Target, CRISPR-associated endoribonuclease Cas2 2 from Chloroflexus aurantiacus: MQCLVIYDIPNDRARQRVADACLDYGLQRIQYSAFAGNLSRTHQRALFGEITRRVKGHTANVQLFVFDSKTWSDRRILEQQYDDA

Starting design, a 74-residue minibinder: SEKERRRRTLERLIALLESLLAAAGADARAILYSLNNYRDPGGEVRVIPDATEGPAKEVLRKAIRSYEEAIARL

Predicted starting complex, target first:
Amino acid sequence: MQCLVIYDIPNDRARQRVADACLDYGLQRIQYSAFAGNLSRTHQRALFGEITRRVKGHTANVQLFVFDSKTWSDRRILEQQYDDA
Amino acid sequence: SEKERRRRTLERLIALLESLLAAAGADARAILYSLNNYRDPGGEVRVIPDATEGPAKEVLRKAIRSYEEAIARL
């Protein structure tokens, strides 16, 4: 299952710790505050739990999406057509 | 300047979500795990973890709206 983690976390240390958790689970950074990769259902829940612990006590918005691979793949095709980034 | 950097980050996240929204098929589904911690003036940090499953377009539209609202509050 294709996962996307995106976040908005003002505190620098908490933000770095969330990025580290994403890297620990084998996700790849795709934007400054976005990570993507494939995770099993068990690892999806474990990563979200770890992120929850790492942002405890801090202002944070975190979203972990799970998509089918076709939606993720088709996104890349559309971005190539309009690639100005 | 910090507000401007945060605004640009949120705008790039919205653009990513919009590309996914455009790519998602009518029958596509998604799962969303989310949390939103914030501290109001003089208040406590609030934690509202959530997990939903539904049509990918609906999940994505809700997330886009959430970040648009965050930009408006900057």

The binder's first strand pairs with the target strand spanning Ala60 to Val66. Its two helices cover the neighboring sheet, including target Ile6, Phe65 and Phe67. All structures and binding outcomes here are computed rather than measured.

## Mutant 1

Binder Leu35, on the first strand, contacts target Phe48, Thr52, Val55 and Val62. Is the Leu35→Val mutant a stronger binder than the starting design?

Prediction: No, equivalent, so the start stays. Valine loses target Thr52 and Val55 but keeps the backbone pairing, which may matter more.

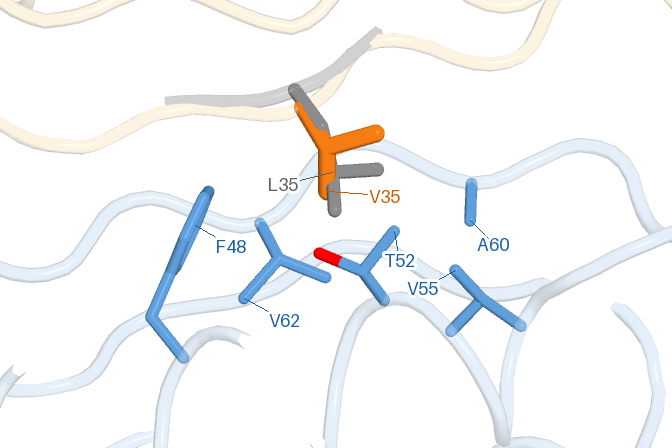
Leu35→Val near target Phe48 and Val62, with the old side chain gray, the new one orange and target residues blue. Dashes in these pictures mark polar contacts in a single prediction; the discussion ignores those that don't recur across predictions.

## Mutant 2

Further along, binder Asn37 hydrogen-bonds to the backbone of target Val55 and His58. How does combining Leu35→Val with Asn37→Ile affect binding?

Prediction: Binding strength increases, and both edits carry forward. Isoleucine rests against those same target residues. Since valine alone is neutral, this nonpolar contact probably helps, at least alongside binder Val35.

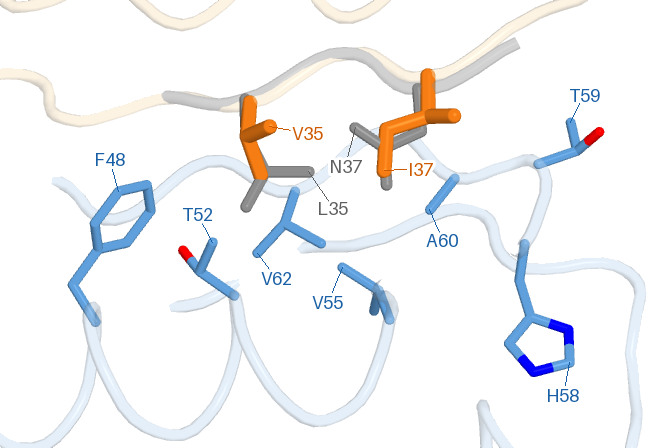
Leu35→Val and Asn37→Ile with target Phe48, Val55, His58 and Val62.

## Mutant 3

Binder Leu16, in the first helix, meets target Leu4, Ile30 and Gln31; the first strand's Arg29 grazes target Val66 to Asp68. Is Leu16→Phe with Arg29→Asp neutral for binding?

Prediction: Yes, neutral; neither is kept. Phenylalanine trades target Gln31 for Ile6 and Gln80, apparently an even exchange, while aspartate stays peripheral.

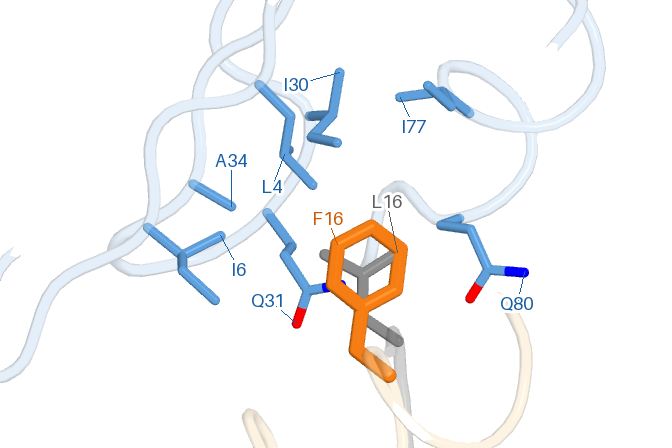
Leu16→Phe among target Leu4, Ile6, Ile30 and Gln80.

## Mutant 4

Binder Tyr67, in the second helix, touches target Ile6, Asn61 and Gln63, hydrogen-bonding to Asn61. Does the Tyr67→Phe mutant bind more strongly than the best design so far?

Prediction: Yes, slightly, and the edit is kept. The ring retains its neighbors, while binder Ser66 now bonds to target Asn61, suggesting the tyrosine hydroxyl is dispensable.

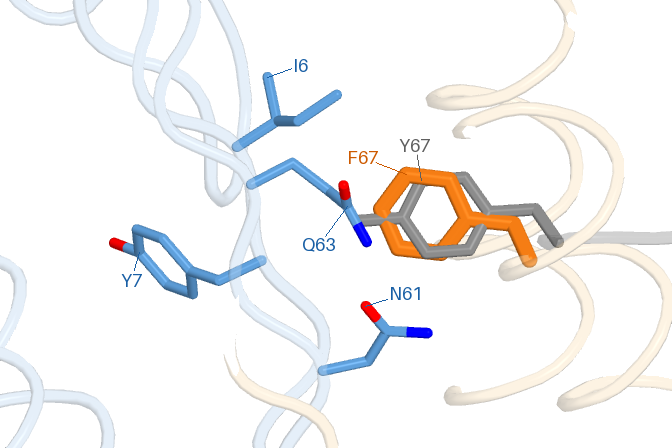
Tyr67→Phe beside target Ile6, Asn61 and Gln63.

## Mutant 5

Binder Leu13, in the first helix, lies against target Ile6 and Tyr7; the first strand's Ile31 pairs with target Val66. What do Leu13→His and Ile31→Met do to binding?

Prediction: Binding strength is essentially unaffected, and both are set aside. Histidine bonds to the backbone of target Tyr7, perhaps only repaying the cost of burying a polar ring. Methionine preserves isoleucine's contacts.

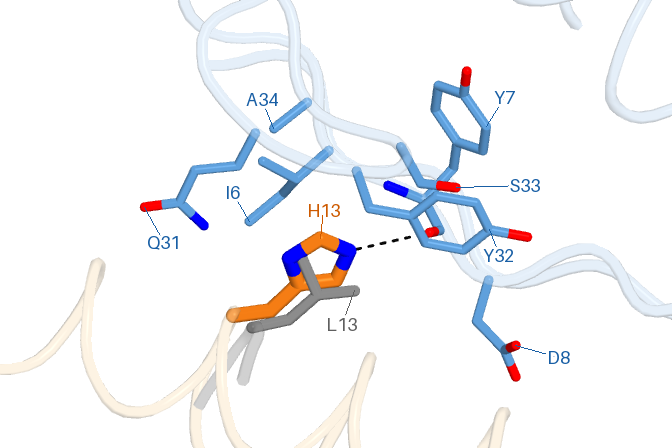
Leu13→His near target Ile6, Tyr7 and Ser33.

## Mutant 6

Binder Val59, in the second helix, touches target Phe65. Is Val59→Tyr a neutral edit?

Prediction: Yes, neutral, so valine stays. Tyrosine meets the same ring while binder Leu17 loses it, so the added bulk may merely redistribute contact.

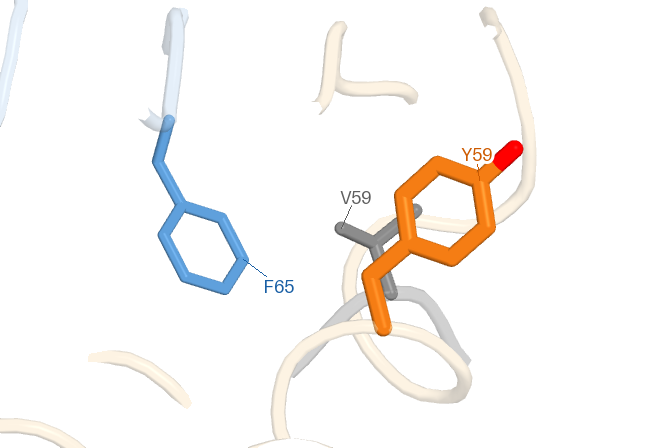
Val59→Tyr beside target Phe65.

## Mutant 7

On the first strand, binder Ala30 touches target Phe67, and binder Ile37 touches target Val55, His58 and Thr59. Does Ala30→Ile with Ile37→Asn strengthen binding over the best design so far?

Prediction: No, it is equivalent; neither is adopted. The new isoleucine also reaches target Phe65, while asparagine bonds to the backbone of target His58 and Ala60. A gain at one position could mask a loss at the other.

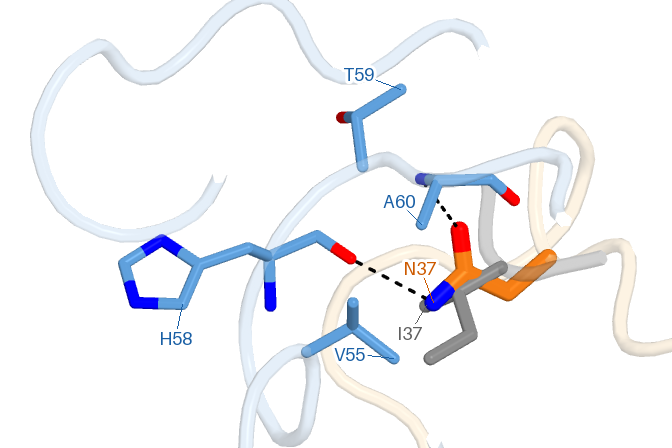
Ile37→Asn with target Val55, His58, Thr59 and Ala60.

## Mutant 8

Binder Leu13 still contacts target Ile6 and Tyr7; the second helix's Ala63 meets target Gln63 and Phe65. What is the impact of Leu13→His with Ala63→Gly?

Prediction: Binding strength increases slightly, and both carry forward. Histidine bonds to the backbone of target Tyr7 and Ser33, and glycine's backbone bonds to target Gln63. Glycine may let the helices settle differently, but neither edit is tested alone.

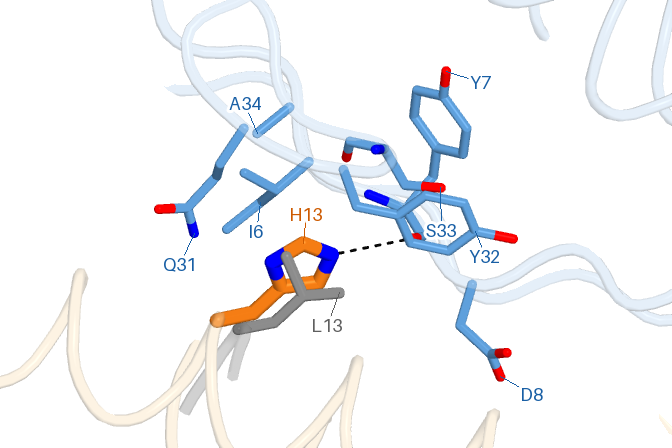
Leu13→His among target Ile6, Tyr7 and Ser33.

## Mutant 9

Binder Ile31 sits against target Val66, and binder Ile37 against target Val55 and His58. Are Ile31→Trp and Ile37→Ser together neutral for binding?

Prediction: No, they are detrimental and are dropped. Tryptophan reaches target Arg41, while serine replaces nonpolar contact with hydrogen bonds to the target backbone. Either lost packing or tryptophan's bulk could be responsible.

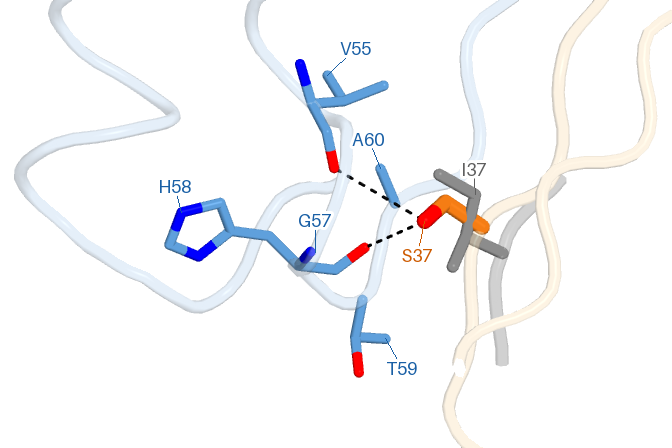
Ile37→Ser near target Val55, His58 and Ala60.

## Mutant 10

Binder Ala23, in the first helix, touches target Asp74 and Arg75; binder Phe67 covers target Ile6, Asn61 and Gln63. Does Ala23→Glu with Phe67→Leu make a stronger binder than the best design so far?

Prediction: No, an equivalent one; neither is kept. Glutamate forms a salt bridge with target Arg75, possibly offsetting leucine's loss of target Ile6 and Asn61.

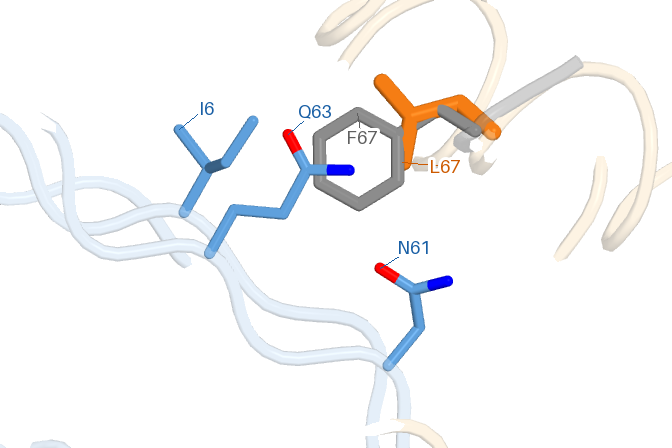
Binder Phe67→Leu with target Ile6, Asn61 and Gln63.

## Mutant 11

In the second helix, binder Gly63 and Arg73 hydrogen-bond to target Gln63 and Asn61, respectively. How do Gly63→Leu and Arg73→Thr affect binding?

Prediction: Binding strength is about the same, so neither stays. Leucine leans on target Gln63, while threonine finds no lasting partner. Neither hydrogen bond appears essential.

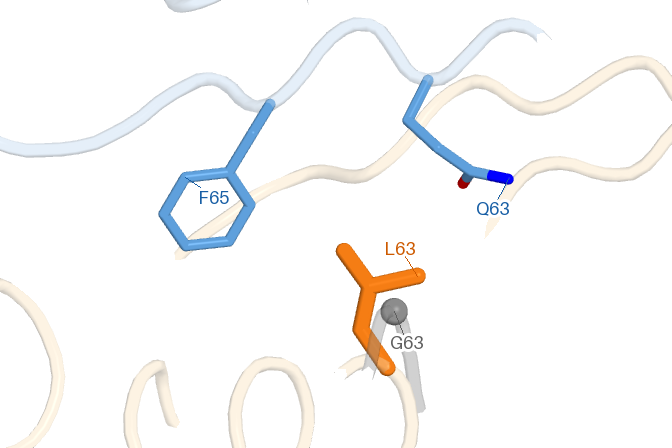
Gly63→Leu beside target Gln63 and Phe65.

## Mutant 12

Binder Arg5, in the first helix, lies near the similarly charged target Arg15; the first strand's Leu32 contacts target Gln63 and Phe65. Is Arg5→Glu with Leu32→Arg neutral?

Prediction: Yes, neutral, and both are left behind. Glutamate makes no stable target contact, while the new arginine bonds to target Gln63 and still touches Phe65. The contacts do not explain why removing a likely repulsion brings no gain.

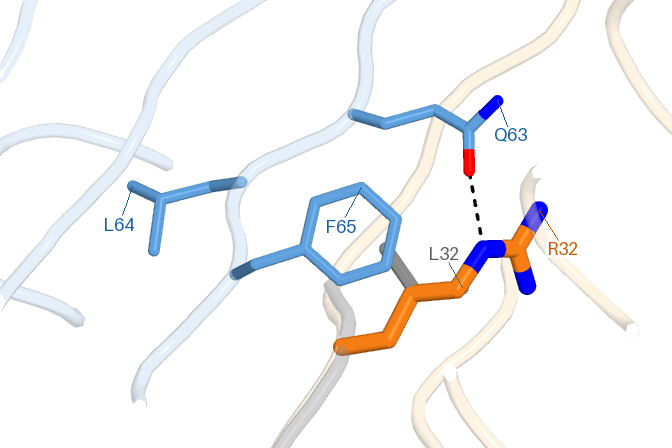
Leu32→Arg near target Gln63 and Phe65.

## Mutant 13

Binder Arg12, in the first helix, brushes target Gln31 and Tyr32; the first strand's Tyr33 rests on target Phe48 and Leu64. Is the Arg12→Tyr, Tyr33→Trp mutant stronger than the best design so far?

Prediction: No, equivalent; neither is retained. The new tyrosine bonds to target Gln31, and tryptophan adds target Arg45. The original ring may already cover this patch adequately.

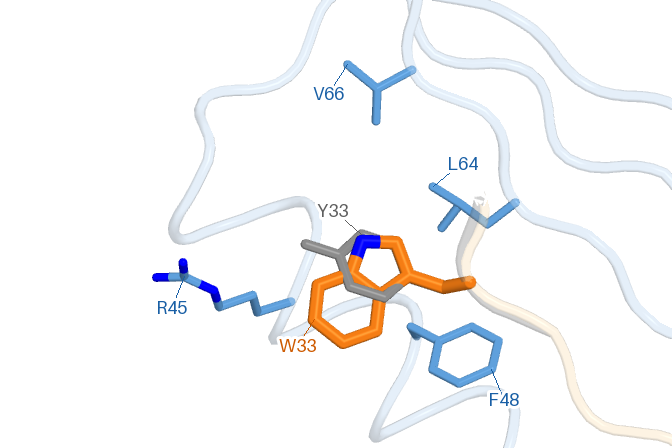
Tyr33→Trp among target Arg45, Phe48 and Leu64.

## Mutant 14

Binder Ala28, in a loop, only skims target Asp68 and Thr71. What is the impact of Ala28→Gln?

Prediction: Binding strength is essentially unchanged, so alanine stays. Glutamine hydrogen-bonds to both residues, perhaps just replacing bonds to water.

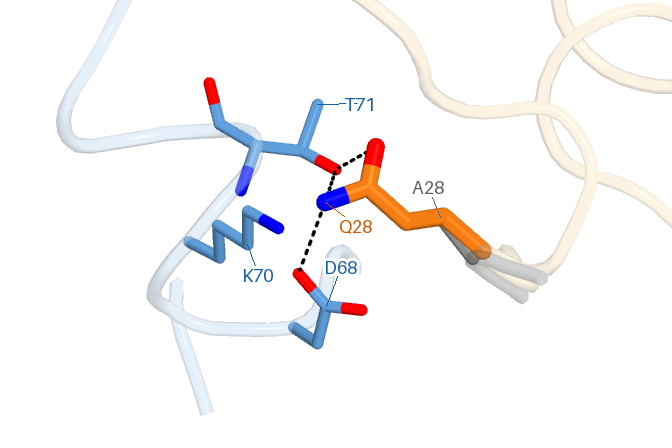
Ala28→Gln beside target Asp68 and Thr71.

## What this target favors

The best design overall: SEKERRRRTLERHIALLESLLAAAGADARAILYSVNIYRDPGGEVRVIPDATEGPAKEVLRKGIRSFEEAIARL

It carries Leu13→His, Leu35→Val, Asn37→Ile, Ala63→Gly and Tyr67→Phe. It is predicted to bind far better than the start, with a confidently modelled interface.

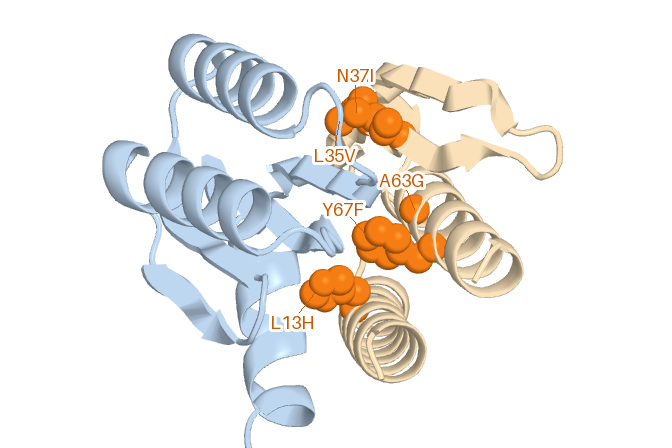
The final complex, with the target pale blue, the binder pale orange and side chains that differ from the start as orange spheres.

The predictions favor a binder strand that pairs with the target backbone through positions 31, 33, 35 and 37 and carries largely nonpolar side chains: isoleucine at 31, an aromatic at 33, and valine at 35 together with isoleucine at 37. Binder Leu17, Leu20 and Leu60 cover target Phe65 and Phe67, though they are never varied.

In the binder's helices, the models slightly prefer phenylalanine to tyrosine at 67, and favor histidine at 13 combined with glycine at 63 by a similarly small margin. Extra bulk or peripheral hydrogen bonds bring no clear predicted benefit. The combination to avoid is tryptophan at binder position 31 with serine at 37.